# Nanobody substitutions against the putative transcriptional regulator AlpA

The target is the putative DNA-binding transcriptional regulator AlpA from Hyphomicrobiales.

Target sequence: MNYHPELPASGFVTPQWVKRRYSISNSTMYSWLAQDYLPKTYRVGPRAVRFRVEDIREFEAKLLSAGKEG

Starting nanobody, numbered sequentially along the chain: QVQLQESGGGLVQAGDSLRLSCTTSGSTSSIFIMGWFRQAPGEEREFGASIKWDGSTYYADSVKGRFTISRDNAKNTVYLQMNSLKAEDTAVYYCAALRRPSGYGKFGPPYWGQGTQVTVSS

Predicted starting complex, target first:
Amino acid sequence: MNYHPELPASGFVTPQWVKRRYSISNSTMYSWLAQDYLPKTYRVGPRAVRFRVEDIREFEAKLLSAGKEG
Amino acid sequence: QVQLQESGGGLVQAGDSLRLSCTTSGSTSSIFIMGWFRQAPGEEREFGASIKWDGSTYYADSVKGRFTISRDNAKNTVYLQMNSLKAEDTAVYYCAALRRPSGYGKFGPPYWGQGTQVTVSS
């Protein structure tokens, strides 16, 4: 069972993808967005927002390397 | 709740290869990223390489092309293959693991191993 989806090579991912990838609640995800902890979303339709894959990749690359001091 | 044990360090000559291992135990299902850092005497701990649970990797420029990080999920083990070693690679090498957050927190600090000494003589 694949509860933690893989990052695609390019394109966009949904808010549901983000919540599943990091095992976070909806309220946590929006708290992270409000704090500028997650990358900004892009509107791709009237009720549809997405995250750019390249922005997610950069966020994840920094998680361990930027936190090297603790 | 997560324990890391490095192994495979030692004394080698410049130009040699060495493979480090990091075995994880405990509550390992939530591990998102594992990686290797190194620390030379009198210097700050420096990022080397990382591997995500989905297999994607990231390398510091100083080791790119010479070091390869890999993972064996069946053994809960991450490896660092170090080729073409130089005297400047001498350091204590630390394994790190970063878990997914629980509850409402951000990604927390990594779990660290105790380190393994790598010494490269010329």

All structures and binding effects are computational predictions, and none is measured experimentally.

## Round 1

The nanobody receives F32Y/W53D/R100S. Its F32 (CDR1) rests against target R21, Y22, E60 and L63, and W53 (CDR2) against target H4 and P5. R100 (CDR3) contacts target H4 and Y22 and hydrogen-bonds to the R21 backbone.

The variant scores below the starting design, which remains the current lead. It cannot be placed reliably on the target. Shortening W53 and R100 plausibly removes useful contact, but the three effects are not separable.

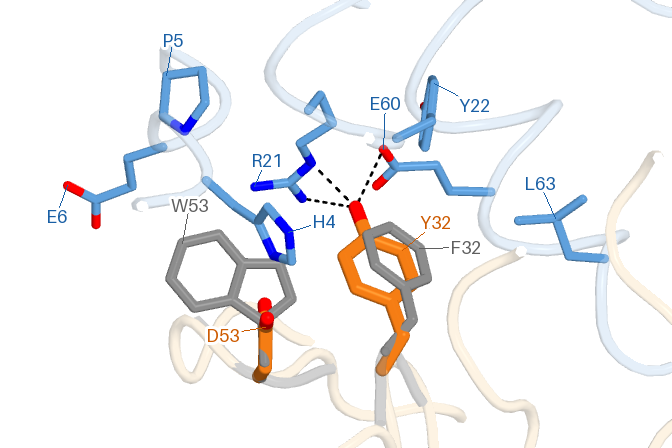
F32Y/W53D near target H4, P5, R21 and Y22, with old side chains gray, new ones orange and target residues blue. Dashes in these pictures mark polar contacts in a single prediction; the text follows the consensus of the predictions, so the two can differ.

## Round 2

S50K alters a CDR2 serine that only grazes target L64.

This is expected to hurt substantially, and no dependable binding mode emerges. A long, charged side chain probably fits poorly beside the nonpolar leucine.

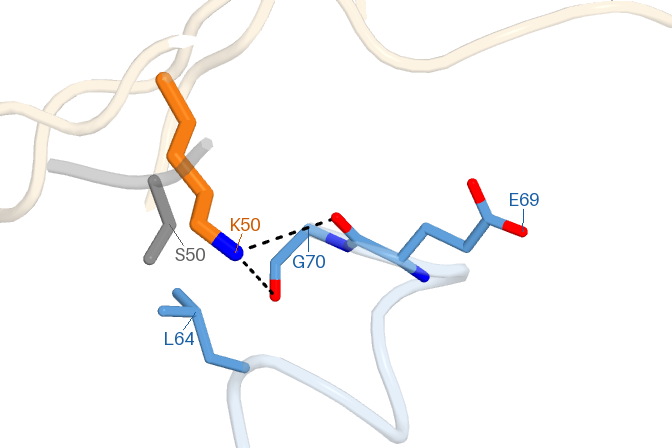
S50K near target L64, E69 and G70.

## Round 3

S50A/F107Y/P109V pairs the same serine with two CDR3 positions. F107 sits among target Y22, W32, F59 and L63, while P109 makes no persistent contact.

The variant ranks far worse, with an uncertain orientation. The added hydroxyl may suit that hydrophobic cluster poorly, although either accompanying substitution could be responsible.

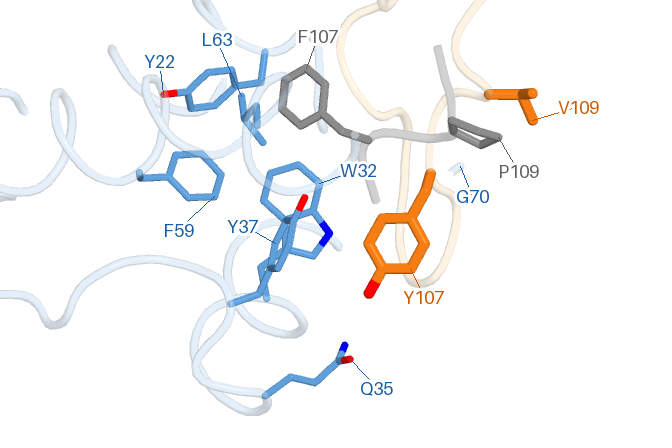
F107Y/P109V overlaid on the earlier design's pose, near target Y22, W32, F59 and L63.

## Round 4

F32I/L98R/P101V changes the CDR1 phenylalanine and two CDR3 residues: L98, which contacts target L63, and P101, which contacts target W32.

The combination is predicted to be strongly deleterious, and its contacts are unresolved. Possible causes include a charge beside target L63, the lost aromatic ring and a loop loosened without its proline.

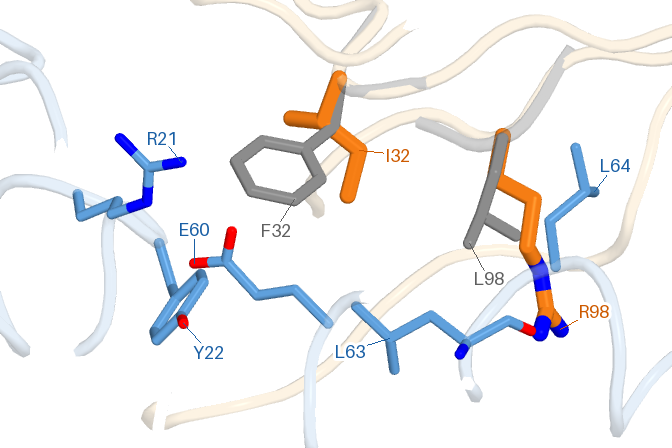
F32I/L98R overlaid on the earlier design's pose, near target Y22, L63 and L64.

## Round 5

In F32H/L98N/G103L, the first two positions share target L63 as a partner, while G103 (CDR3) lightly brushes target T28.

The result scores far below the current lead and lacks a well-defined placement. More polar neighbors may cover target L63 poorly, and replacing glycine could strain the loop.

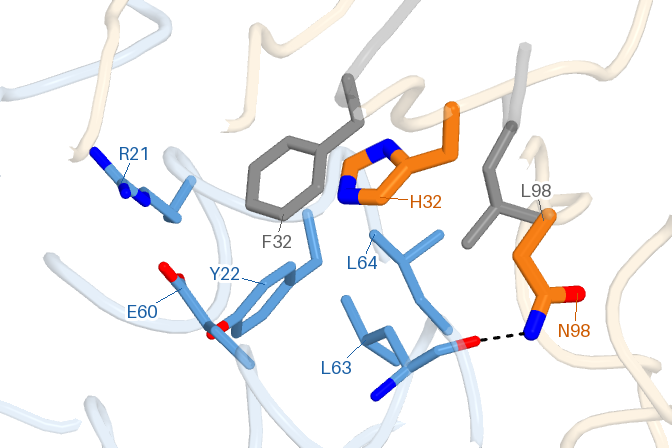
F32H/L98N near target Y22, E60, L63 and L64.

## Round 6

P101V/K106Y/F107Q replaces three CDR3 residues that all touch target W32. K106 also contacts target Y37 and hydrogen-bonds to Q35.

These substitutions are predicted to destabilize the complex severely, leaving its geometry uncertain. A polar glutamine in F107's hydrophobic surroundings is one plausible cause.

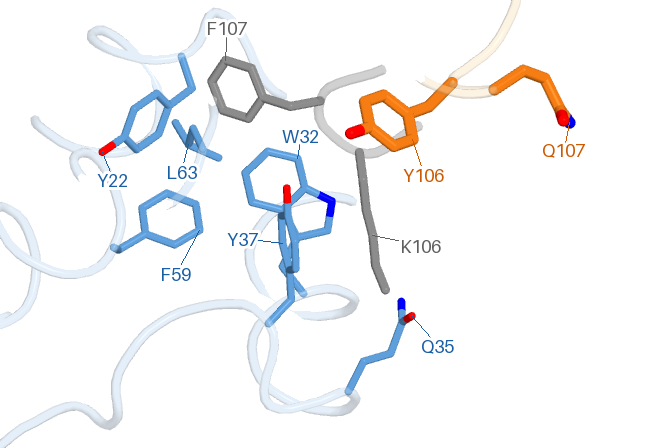
K106Y/F107Q overlaid on the earlier design's pose, near target W32, Q35 and Y37.

## Round 7

L98E alone replaces the leucine lying against target L63.

The variant ranks far worse and has no reliable bound arrangement. Burying a carboxylate against leucine is likely costly, which suggests that position 98 needs a nonpolar side chain.

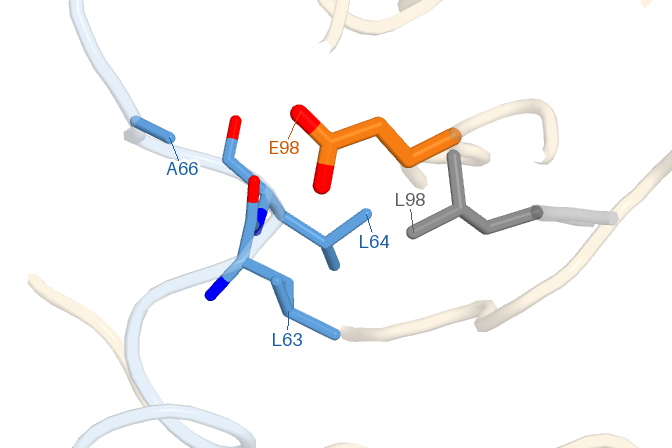
L98E near target L63, L64 and A66.

## Round 8

F32L/S50R/L98M changes two nanobody residues that contact target L63 and the serine at the edge of target L64.

A large deleterious effect is predicted, without a trustworthy pose. Arginine may repeat the difficulty of lysine at position 50, though the two hydrophobic exchanges could also contribute.

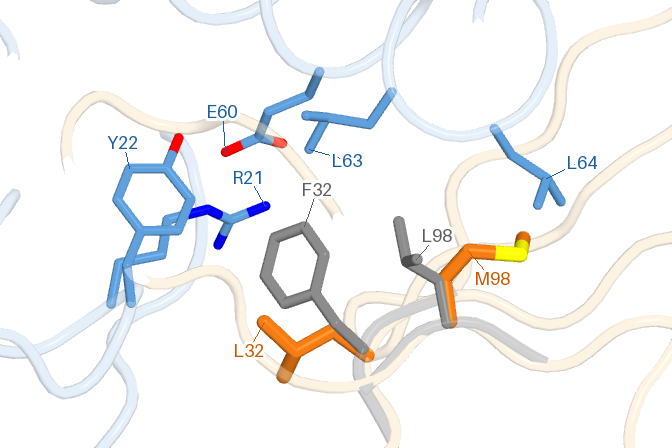
F32L/L98M overlaid on the earlier design's pose, near target Y22, L63 and L64.

## Round 9

The substitutions are W53F/S56D/K106L. W53 lies against target H4 and P5, S56 (CDR2) has no lasting contact, and K106 reaches target Q35, W32 and Y37.

The set is expected to help, and it becomes the current lead. F53 contacts target H4 and R21, and D56 forms a salt bridge with target R57. L106 gives up the hydrogen bond to target Q35 but stays against W32 and Y37. Nanobody D54 gains a hydrogen bond to the target L7 backbone, and F107 reaches target Y37. The new charge pair and a nonpolar partner for the aromatic rings are both plausible contributors.

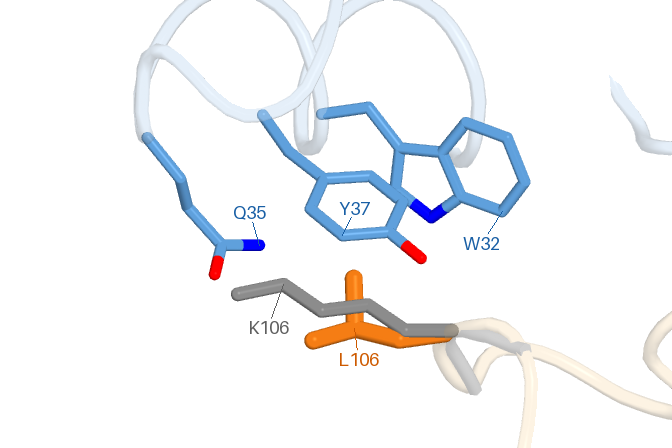
K106L near target W32, Q35 and Y37.

## Round 10

F32M/R100N/P101Y is applied next. F32 contacts target R21, Y22, E60 and L63, R100 bonds to the target R21 backbone, and P101 touches target I24 and W32.

The variant falls far below the current lead in score, and its position is unsettled. Asparagine may be too short to replace arginine, and the lost phenyl ring or proline may also matter.

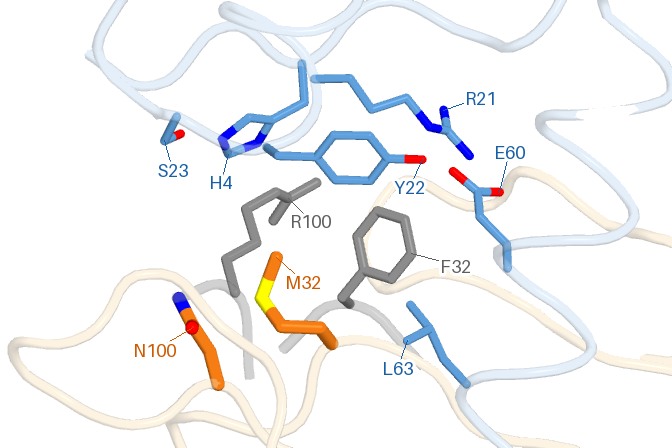
F32M/R100N near target H4, R21, Y22 and L63.

## Round 11

F107T replaces the ring surrounded by target Y22, W32, Y37, F59 and L63.

On its own, this is predicted to destabilize the complex greatly, and no credible pose is obtained. Threonine is probably too small and polar to fill the site.

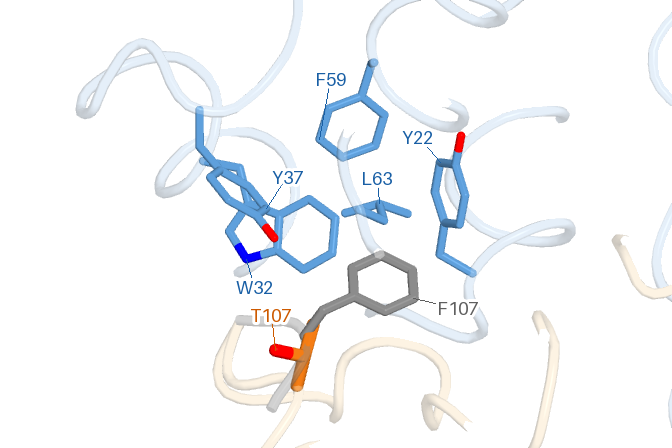
F107T overlaid on the earlier design's pose, near target Y22, W32, Y37, F59 and L63.

## Round 12

This round introduces K52S/L98V/R99L. K52 (CDR2) forms a salt bridge with target E60 but sits near the like charges of target R21 and R57. L98 contacts target L63, and R99 (CDR3) has no consistent partner.

The variant ranks better and is carried forward. S52 only skims target R21 and E60, V98 contacts both L63 and L64, and L99 remains unengaged. Nanobody D56 settles against target L7 and R57, and I33 trades target L63 for E60. R100 loses contact with target Y22, and P101 with W32. Relief of repulsion may outweigh the lost salt bridge, and valine keeps position 98 nonpolar, but neither is tested alone.

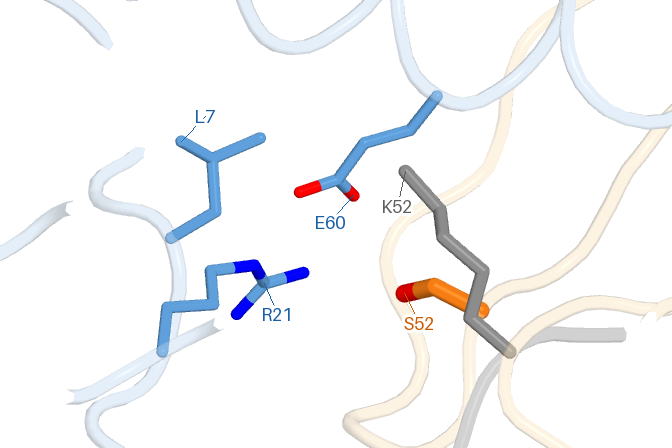
K52S near target L7, R21 and E60.

## Round 13

Y58H changes a CDR2 tyrosine that lies against target R57 and A61.

The substitution is expected to hurt markedly. H58 retains target A61 but loses R57, while F107 picks up target F59. The larger tyrosine ring probably offers a better surface for the arginine.

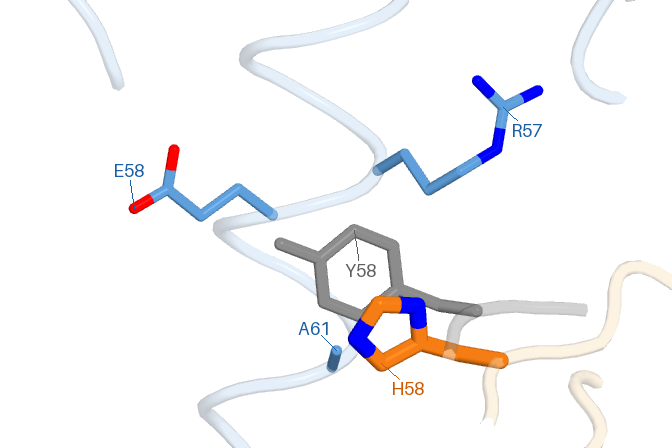
Y58H near target R57, E58 and A61.

## Round 14

Y104E replaces a CDR3 tyrosine that makes only marginal contact with target T28.

This is predicted to be beneficial and joins the current lead. E104 fits against target I24, S25 and T28, hydrogen-bonding to the S25 backbone and to both S25 and T28. A carboxylate suits these donors near the start of a helix. The gain apparently offsets F32 losing contact with target R21, and F107 with target W32 and Y37.

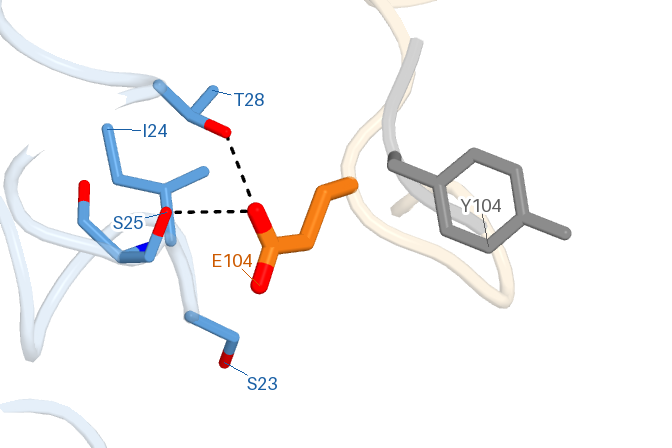
Y104E near target I24, S25 and T28.

## Round 15

F53S/E104Y/F107L alters three contact residues. F53 touches target H4 and R21, and E104 bonds to target S25 and T28. F107 contacts target Y22 and L63, with a backbone hydrogen bond to Y37.

The variant ranks far worse, and its docking is ambiguous. Losing two aromatic rings along with the glutamate's hydrogen bonds likely costs too much, though their shares are unknown.

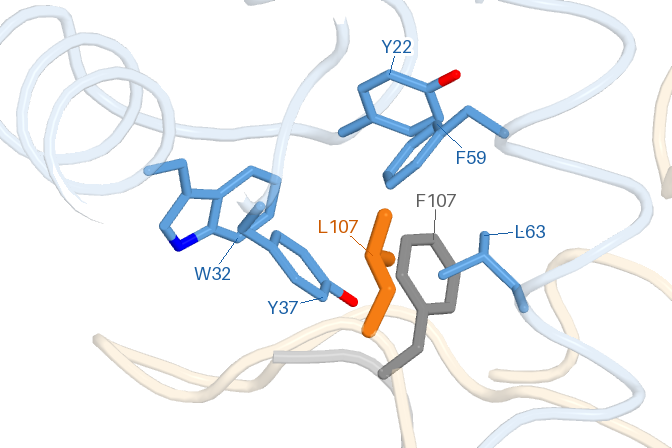
F107L near target Y22, Y37 and L63.

## Round 16

M34I changes a CDR1 methionine in faint contact with target L64.

The predicted effect is neutral, and the current lead keeps methionine. I34 is equally peripheral, so the exchange probably alters little at the interface.

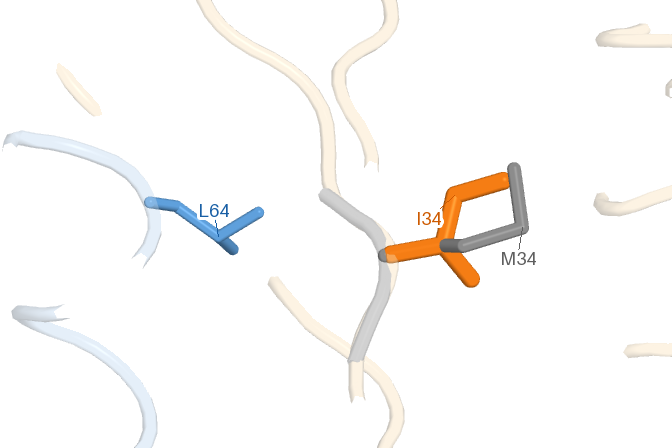
M34I near target L64.

## Round 17

I33V/M34T/E104Y involves I33 (CDR1), which contacts target E60 and L64, the peripheral M34, and E104 with its bonds to target S25 and T28.

The combination scores far below the current lead. V33 keeps only target L64, T34 stays marginal, and Y104 finds no stable partner, although F107 regains target W32, Y37 and F59. The lost hydrogen bonds likely contribute, consistent with round 14, but the CDR1 changes may add to the cost.

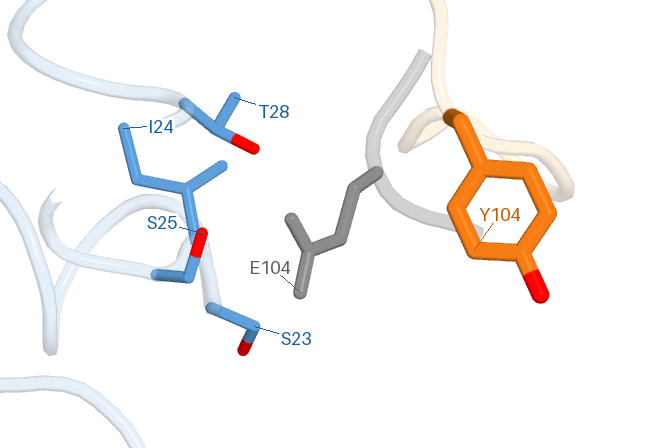
E104Y near target I24, S25 and T28.

## Round 18

Y58R replaces the ring resting on target R57 and A61.

It is predicted to be highly deleterious. Like histidine, arginine keeps target A61 and loses R57, and it may also repel that residue. Nanobody I33, D56 and E104 lose contact with target E60, L7 and I24, respectively, while F32 and F107 recover some earlier contacts. Both replacements point to the value of tyrosine against the target arginine.

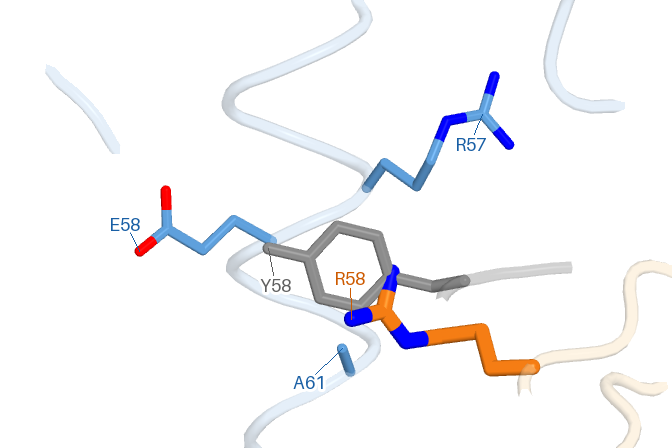
Y58R near target R57, E58 and A61.

## Round 19

D54A replaces a CDR2 aspartate that touches target E6, hydrogen-bonds to the L7 backbone and forms a salt bridge with R21.

The variant ranks far worse and is not retained. A54 keeps only target E6. Nanobody D56 takes over the bonds to target L7 and R21 but abandons R57, and Y58 loses target A61. One aspartate apparently cannot serve both arginines.

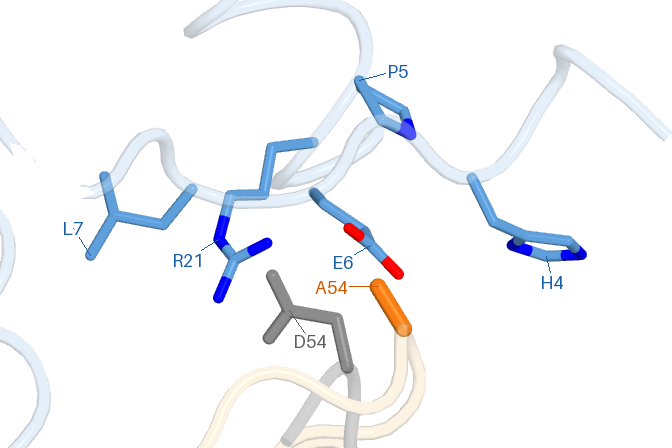
D54A near target E6, L7 and R21.

## Final design

The best design is the lead from round 14, carrying K52S/W53F/S56D/L98V/R99L/Y104E/K106L. It scores far above the start, and its interface is predicted with confidence.

Final sequence: QVQLQESGGGLVQAGDSLRLSCTTSGSTSSIFIMGWFRQAPGEEREFGASISFDGDTYYADSVKGRFTISRDNAKNTVYLQMNSLKAEDTAVYYCAAVLRPSGEGLFGPPYWGQGTQVTVSS

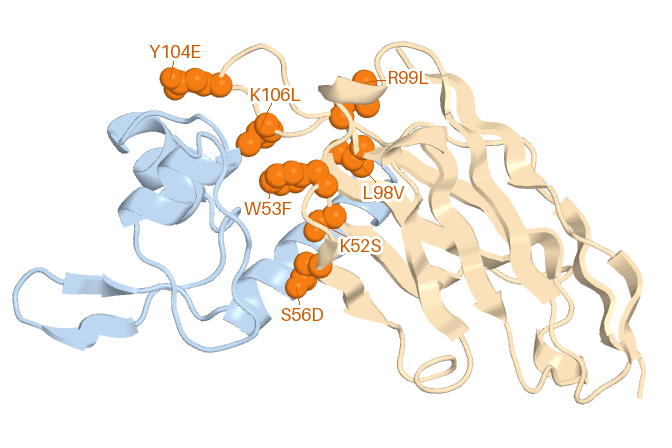
The final complex, with the target pale blue, the nanobody pale orange and side chains that differ from the start as orange spheres.

## What the predictions favor

The predictions favor nonpolar coverage of target Y22, L63 and L64, supplied by nanobody F32, I33, framework F37, V98 and F107, with L106 against target W32 and Y37. Every variant that replaces F32 or F107 ranks worse, although only F107T is tested alone.

Polar contacts surround this core. The favored arrangement has aspartates at nanobody positions 54 and 56 facing target R21 and R57, tyrosine at 58 against target R57 and A61, and glutamate at 104 bonding to target S25 and T28. F53 and R100 engage target H4 and R21, though their support comes only from combined substitutions.

The predictions disfavor long basic side chains at position 50, charge at 98, a small polar residue at 107, and loss of D54 or Y58. Positive charge close to the target's arginines also appears unfavorable, as suggested at positions 52 and 58, although R100 is accommodated where it bonds to the target backbone.